# Mutating a minibinder against an actinomycete acyl carrier protein

The starting design is a 64-residue minibinder that lays its second and third helices against an acyl carrier protein from Actinomycetes.

Target sequence: MSPSEILTHLTAILVRVAEVDSAAVTADKSFVEDLDVDSLVLVEAVVVAEDEFGVRISDDDMEHISTVGELVGHIERASSSAAGETGPAEAAGVGAGSAGQA

Starting binder: NEYYLIRKEFSEETIERMFRLMLYFEAAQAGIEDPEAYAEEYRREFMRRLYELVRRRLERRAAQ

Modelled complex:
């Protein structure tokens, strides 16, 4: 799943759970500072995202999630590691499997 | 009573998962080095905030 597809899906979750404006959701936006999302509501959205993307965000990673882009990156990384991906998007993460990781 | 209402909206597994993520997120914001040492005291506050969230959603639905 590409970062763009993740962002689109995550945006729908945020609209549904946190009542944000979909047009305001971009990778550079802070959940708390820019989107005015309550921390508990953010955590709920993360749990919903874990279930819908079939991934798990580590407790340590949660400490570093401040922006939409950071969450997208964690979802992408967790998705690639969990399943052995074949064809990532243009993002920095290369998932062609050249390192031999399944 | 309050817990029962929360359980109607969230499974026990989901509540625990949200608690863990919330604990680590809040600890980072507060500069707390050992979230696990803070966990037991924080659980009560977390459950209160979760109850308030559920209550507000139910009130909004009732207003529809």
């Amino acid at each position: 799943m590409s970062p763009s597809e993740i962002l689109t899906h995550l945006t729908a979750i945020l609209v549904r759970v946190a009542e944000v404006d979909s047009a305001a959701v971009t990778a550079d936006k802070s959940f708390v500072e820019d989107l005015d999302v309550d921390s508990l509501v953010l955590v709920e959205a993360v749990v919903v995202a874990e279930d819908e993307f079939g991934v798990r965000i580590s407790d340590d990673d949660m400490e570093h999630i401040s922006t939409v882009g950071e969450l997208v990156g964690h979802i992408e990384r967790a998705s690639s590691s969990a399943a052995g991906e074949t064809g990532p998007a243009e993002a920095a993460g290369v998932g062609a499997g050249s390192a031999g990781q399944a | 009573n309050e817990y029962y209402l929360i359980r109607k909206e969230f499974s026990e597994e989901t509540i625990e998962r949200m608690f863990r993520l919330m604990l680590y997120f809040e600890a980072a914001q507060a500069g707390i080095e050992d979230p696990e040492a803070y966990a037991e005291e924080y659980r009560r506050e977390f459950m209160r905030r979760l109850y308030e969230l559920v209550r507000r959603r139910l009130e909004r639905r009732a207003a529809q």

The binder's Met18, Leu21, Met22, Phe25, Phe46, Leu50 and Leu53 cover a largely hydrophobic patch running from the target's Ser39 to Val47 and including Met62. Around it, binder Arg17, Arg20, Arg49, Arg57 and Arg60 form salt bridges with target Glu50, Asp59, Asp38, Glu44 and Glu19, respectively.

All structures and effects on binding here are computed predictions, not laboratory measurements. Each mutant is made from and compared with the template, the best design so far.

## M22F

Q: What does M22F do?

A: It ranks higher and becomes the template. Binder Met22 packs against target Ser39, Leu40 and Val43, which phenylalanine only grazes. However, binder Phe25 gains contact with target Val32, and binder Arg49 with target Leu40, so the ring may work by positioning its neighbours.

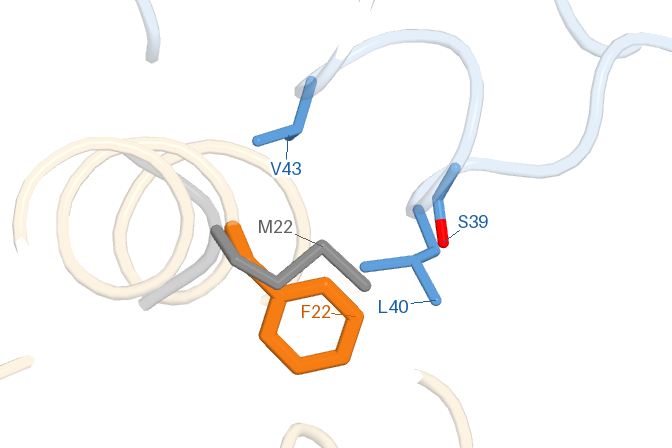
M22F beside target Ser39, Leu40 and Val43, with the old side chain gray, the new one orange and target residues blue. In every panel, a dashed line is a polar contact in that particular model; only those that persist from model to model count as bonds in the text.

## T14A+Q29R

Q: How does T14A+Q29R fare?

A: It ranks about level, so the template stays. In the binder's second helix, position 14 only brushes target Val47 and position 29 has no lasting target contact, before or after.

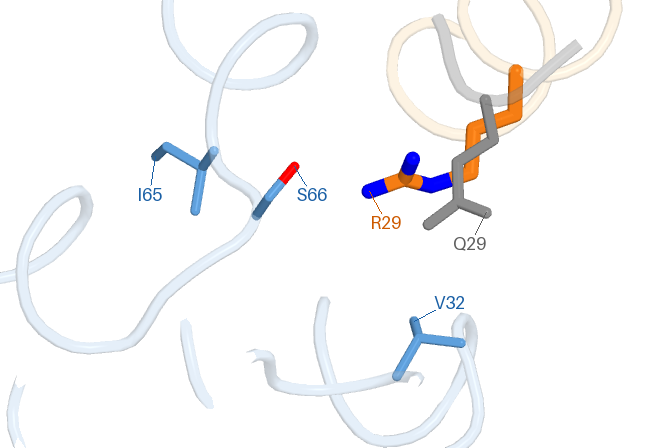
Q29R with target Val32, Ile65 and Ser66.

## L58K

Q: What is the effect of L58K?

A: No real change is expected, and it is not kept. Neither leucine nor lysine at this spot in the binder's third helix holds a contact with the target.

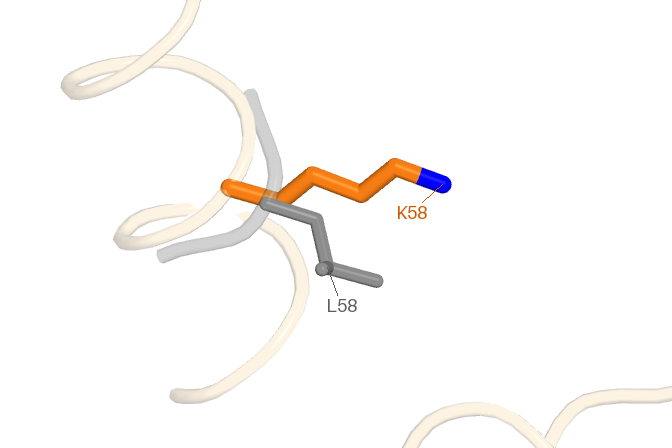
L58K, with no target residue close enough to draw.

## F19A

Q: Where does F19A rank?

A: Higher, and it joins the template. Binder position 19 lies in the second helix and has no steady target contact with either side chain, so the contacts do not explain the gain.

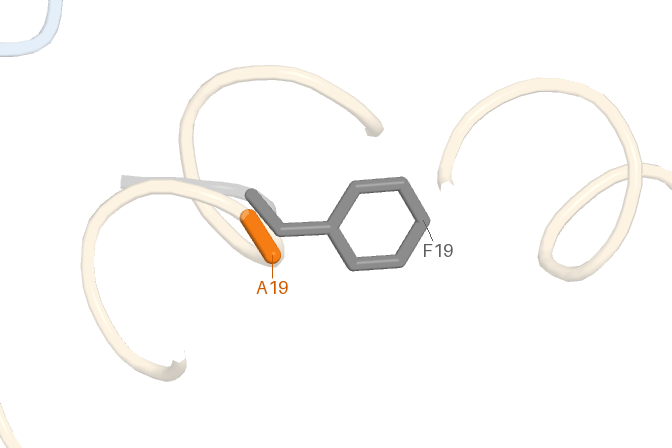
F19A, with no target residue in range.

## F22K

Q: What happens with F22K?

A: It is expected to hurt greatly and is dropped. Lysine lies closer than phenylalanine against target Ser39, Leu40 and Val43, but binder Arg49 loses its hydrogen bond to target Ser39, and binder Leu50 leaves target Leu40. A charge probably fits poorly beside this greasy patch.

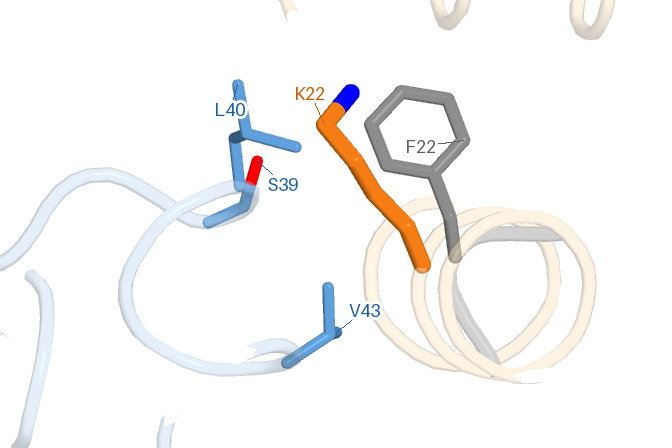
F22K with target Ser39, Leu40 and Val43.

## A39K

Q: How does A39K compare?

A: The ranking hardly moves, and the template stands. Binder position 39, in the third helix, has no stable target contact as alanine or lysine.

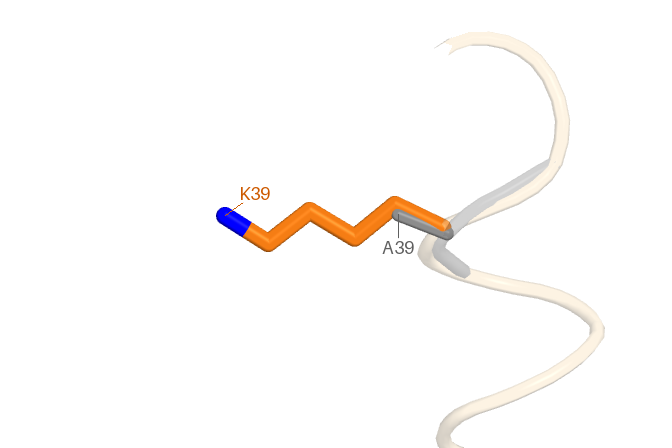
A39K, with the old binder laid onto the new pose and no target residue in range.

## R17G+R57Q

Q: What comes of R17G+R57Q?

A: It ranks far lower and is set aside. In the template, binder Arg17 pairs with target Glu50 and hydrogen-bonds to the backbone of target Ile57, despite sitting near the target's like-charged Arg56. Binder Arg57 pairs with target Glu44. The mutant cannot be placed reliably on the target. Lost salt bridges are a likely cause, and glycine may loosen the helix, but the mutations cannot be judged separately.

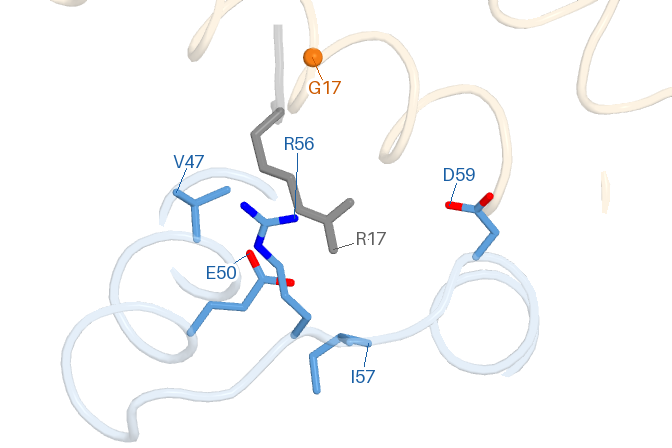
R17G laid onto the template's pose, with target Val47, Glu50, Arg56, Ile57 and Asp59.

## L21T

Q: What does L21T do?

A: This mutant ranks lower, so leucine stays. Binder Leu21 sits against target Val43, Val46 and Met62, and the shorter, more polar threonine misses Val46. Binder Phe22 settles onto target Val43, but binder Phe25 loses target Met62. Threonine seems to underfill the site.

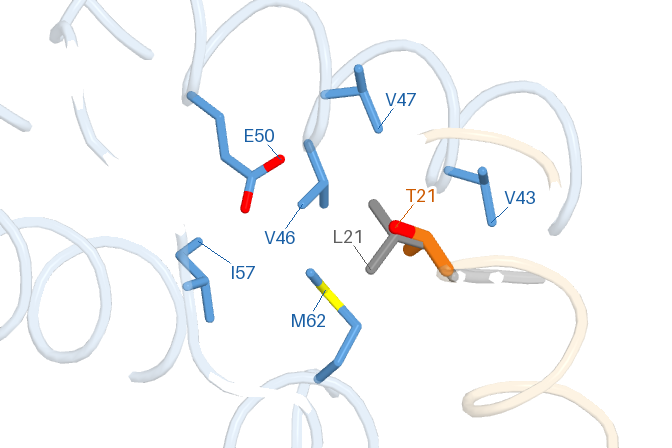
L21T with target Val43, Val46, Val47, Glu50, Ile57 and Met62.

## L21F+F22M

Q: How does L21F+F22M fare?

A: It is expected to hurt and is not kept. Binder Phe21 retains leucine's partners and also reaches target Val47, Glu50 and Ile57. Binder Met22 rests on target Leu40 and Val43, while binder Leu50 loses that Leu40. The pair undoes the earlier M22F, so the drop cannot be pinned on Phe21.

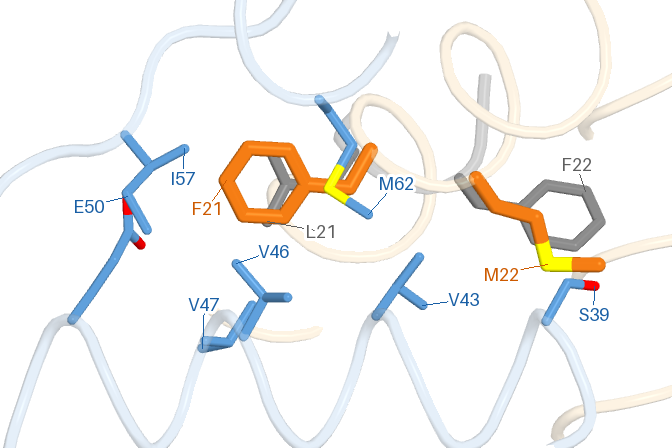
L21F+F22M with target Ser39, Val43, Val46, Val47, Glu50, Ile57 and Met62.

## Y24T+P35K

Q: Where does Y24T+P35K rank?

A: About even with the template, which stays. Binder Thr24 keeps tyrosine's contacts with target Asp59 and Glu63 and adds Met62. Binder Lys35 forms a salt bridge with target Glu63, which proline only skims, and binder Arg57 hydrogen-bonds to target Val17's backbone. These additions bring no net predicted benefit.

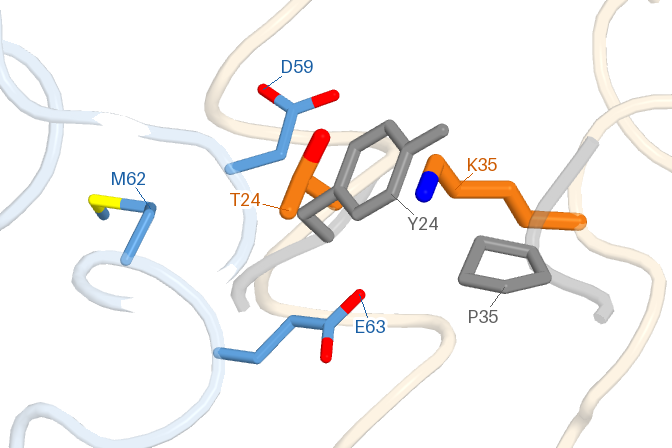
Y24T+P35K with target Asp59, Met62 and Glu63.

## R49F

Q: What is the effect of R49F?

A: It ranks far lower and is discarded. Binder Arg49 forms a salt bridge with target Asp38, hydrogen-bonds to Ser39 and leans on Leu40. Phenylalanine can supply neither polar interaction, which probably explains why no dependable binding arrangement is predicted.

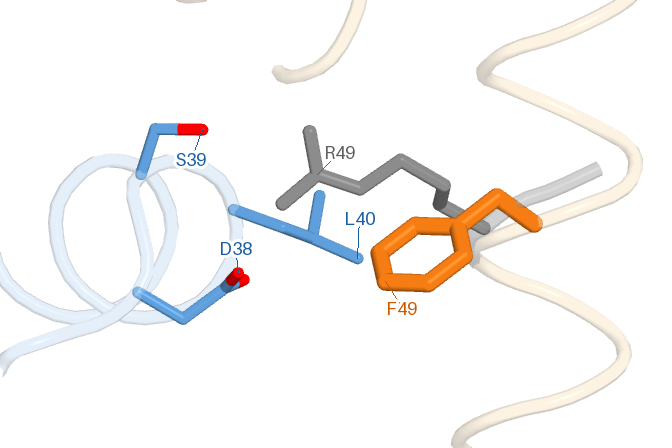
R49F laid onto the template's pose, with target Asp38, Ser39 and Leu40.

## E13D

Q: How does E13D compare?

A: It is expected to make little difference and is left out. Binder Glu13 only grazes target Arg56, and the shorter aspartate gives up that apparently dispensable contact.

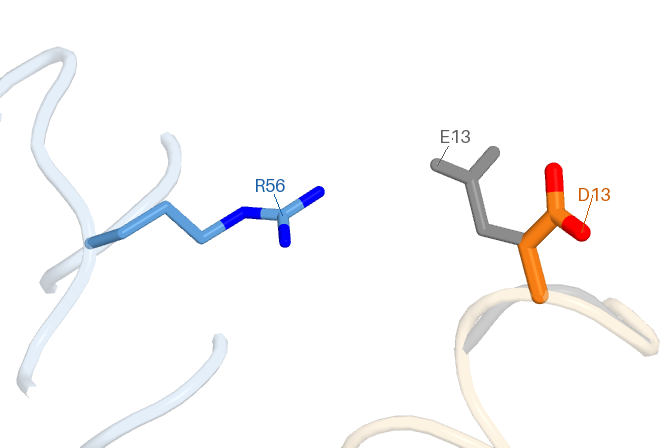
E13D with target Arg56.

## E26Q

Q: What happens with E26Q?

A: The rank holds steady, as does the template. Glutamine keeps binder Glu26's hydrogen bond to target Ser39, and binder Phe22 gains packing on target Val43. The negative charge appears unnecessary.

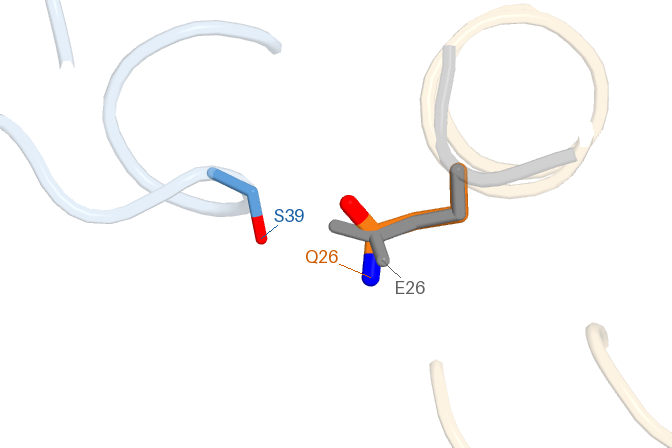
E26Q with target Ser39.

## F25I+F46N

Q: What comes of F25I+F46N?

A: It is expected to hurt badly and is not adopted. Binder Phe25 covers target Val32, Ser39, Leu42 and Met62, and binder Phe46 covers target Leu40. With a smaller isoleucine and a polar asparagine, the complex has no trustworthy predicted arrangement. Lost hydrophobic packing is plausible, though either mutation could be responsible.

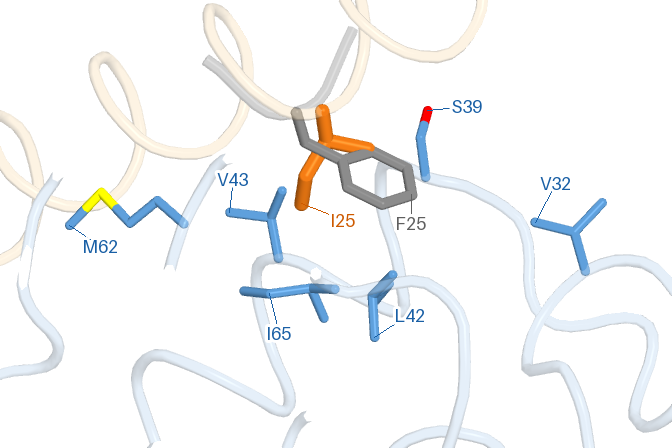
F25I with target Val32, Ser39, Leu42, Val43, Met62 and Ile65.

## L21M

Q: What does L21M do?

A: It ranks lower, and leucine remains. Binder Met21 keeps target Val43, Val46 and Met62 and extends to Val47, while binder Met18 loses its contact with that valine. Since threonine also falls short, this site may need leucine's particular shape as well as its hydrophobicity.

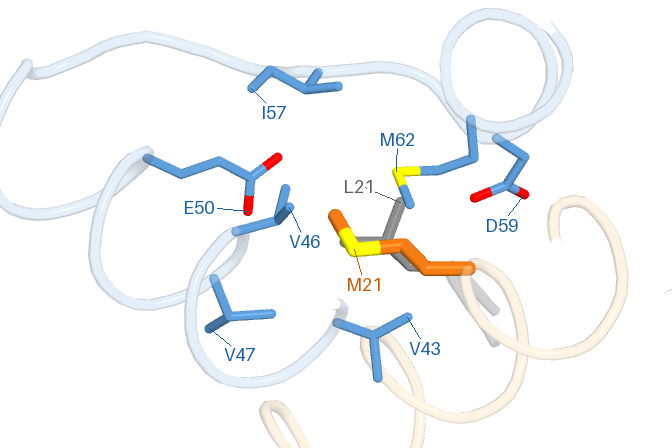
L21M with target Val43, Val46, Val47, Glu50, Ile57, Asp59 and Met62.

## L58R+E59A

Q: How does L58R+E59A fare?

A: It ranks higher, and both mutations enter the template. Neither position in the binder's third helix holds a target contact before or after, but neighbouring Arg57 gains a hydrogen bond to target Val17's backbone. That bond also appears in the neutral Y24T+P35K, so it is an incomplete explanation. Extra positive charge may suit this acidic target, although L58K alone was neutral; neither mutation can take sole credit.

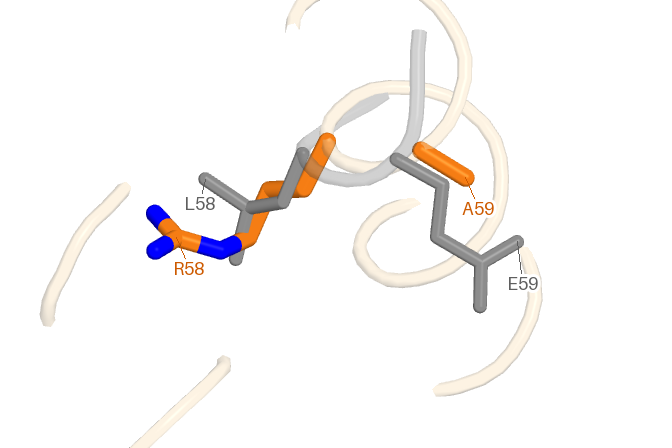
L58R+E59A, with no target residue near enough to draw.

## R17M+R49E

Q: Where does R17M+R49E rank?

A: Far below the template, which is retained. Methionine cannot reproduce binder Arg17's salt bridge to target Glu50 or its hydrogen bond to target Ile57's backbone. Glutamate replaces binder Arg49, the partner of target Asp38, with a potentially repelling charge. No reliable placement emerges, and the mutations' separate shares are unknown.

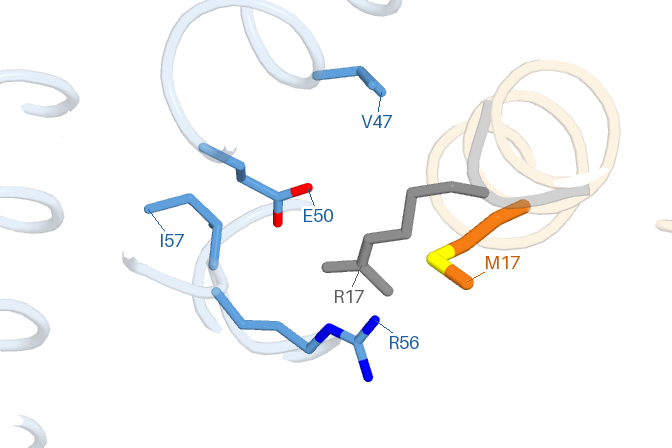
R17M laid onto the template's pose, with target Val47, Glu50, Arg56 and Ile57.

## F22L

Q: What is the effect of F22L?

A: A large loss is expected, so phenylalanine stays. Leucine presses against target Ser39, Leu40 and Val43, and binder Glu26 gains packing on that serine, but binder Arg49 slips off target Leu40. Methionine, lysine and leucine all touch the target more than phenylalanine yet rank lower, suggesting that the ring's value lies in supporting nearby side chains.

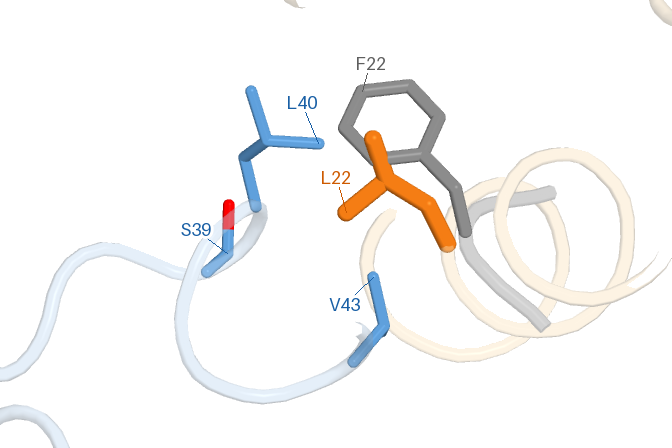
F22L with target Ser39, Leu40 and Val43.

## E26K

Q: How does E26K compare?

A: It ranks much the same and is not carried forward. Binder Lys26 only brushes target Ser39, giving up glutamate's hydrogen bond, while target Val43 exchanges packing with binder Leu21 for binder Phe22. Both the bond and the original charge seem optional.

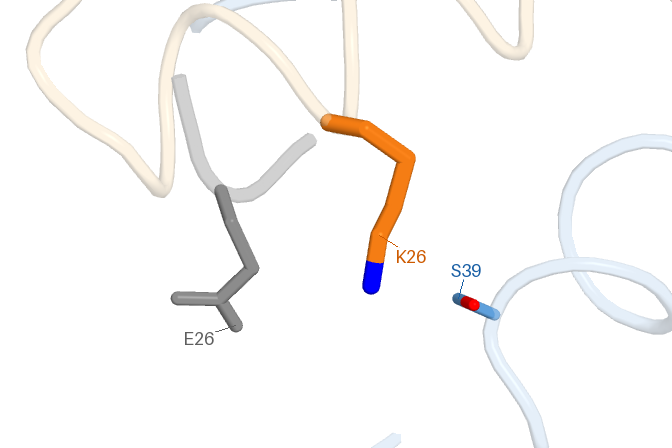
E26K with target Ser39.

## The final design and the target's preferences

The best design carries F19A+M22F+L58R+E59A. It ranks far higher than the start, with a confidently predicted interface.

Final binder: NEYYLIRKEFSEETIERMARLFLYFEAAQAGIEDPEAYAEEYRREFMRRLYELVRRRRARRAAQ

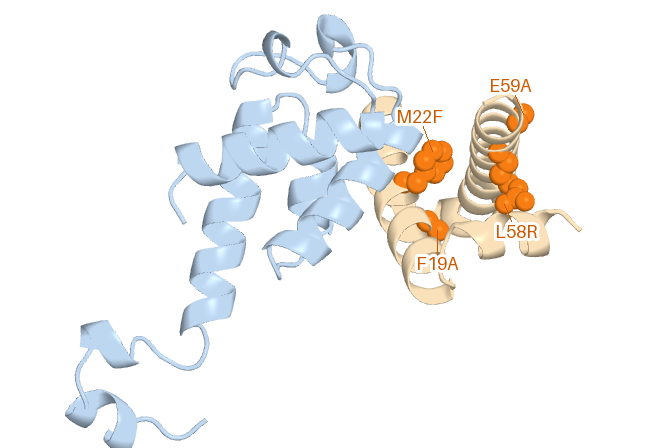
The final complex, with the target pale blue, the binder pale orange and side chains that differ from the start as orange spheres.

The predictions favor a closely fitted hydrophobic centre. Binder position 21 does best with leucine, facing target Val43, Val46 and Met62, and position 22 with phenylalanine, despite its light contact. Binder Phe25 and Phe46, tested only together, are worth preserving. Binder Met18, Leu50 and Leu53 complete the patch but are untested.

Around that centre, the predictions favor arginines facing the target's acidic residues. The clearest case is binder Arg49 at target Asp38 and Ser39; support for binder Arg17 and Arg57 comes only from double mutants. Binder positions 13 and 26 tolerate the polar swaps tried, and Ala19 and the Arg58 and Ala59 pair are favored without steady target contact.

The changes to avoid are removing those interface arginines, shrinking the interface's aromatic residues, and choosing a side chain simply because it touches more of the target.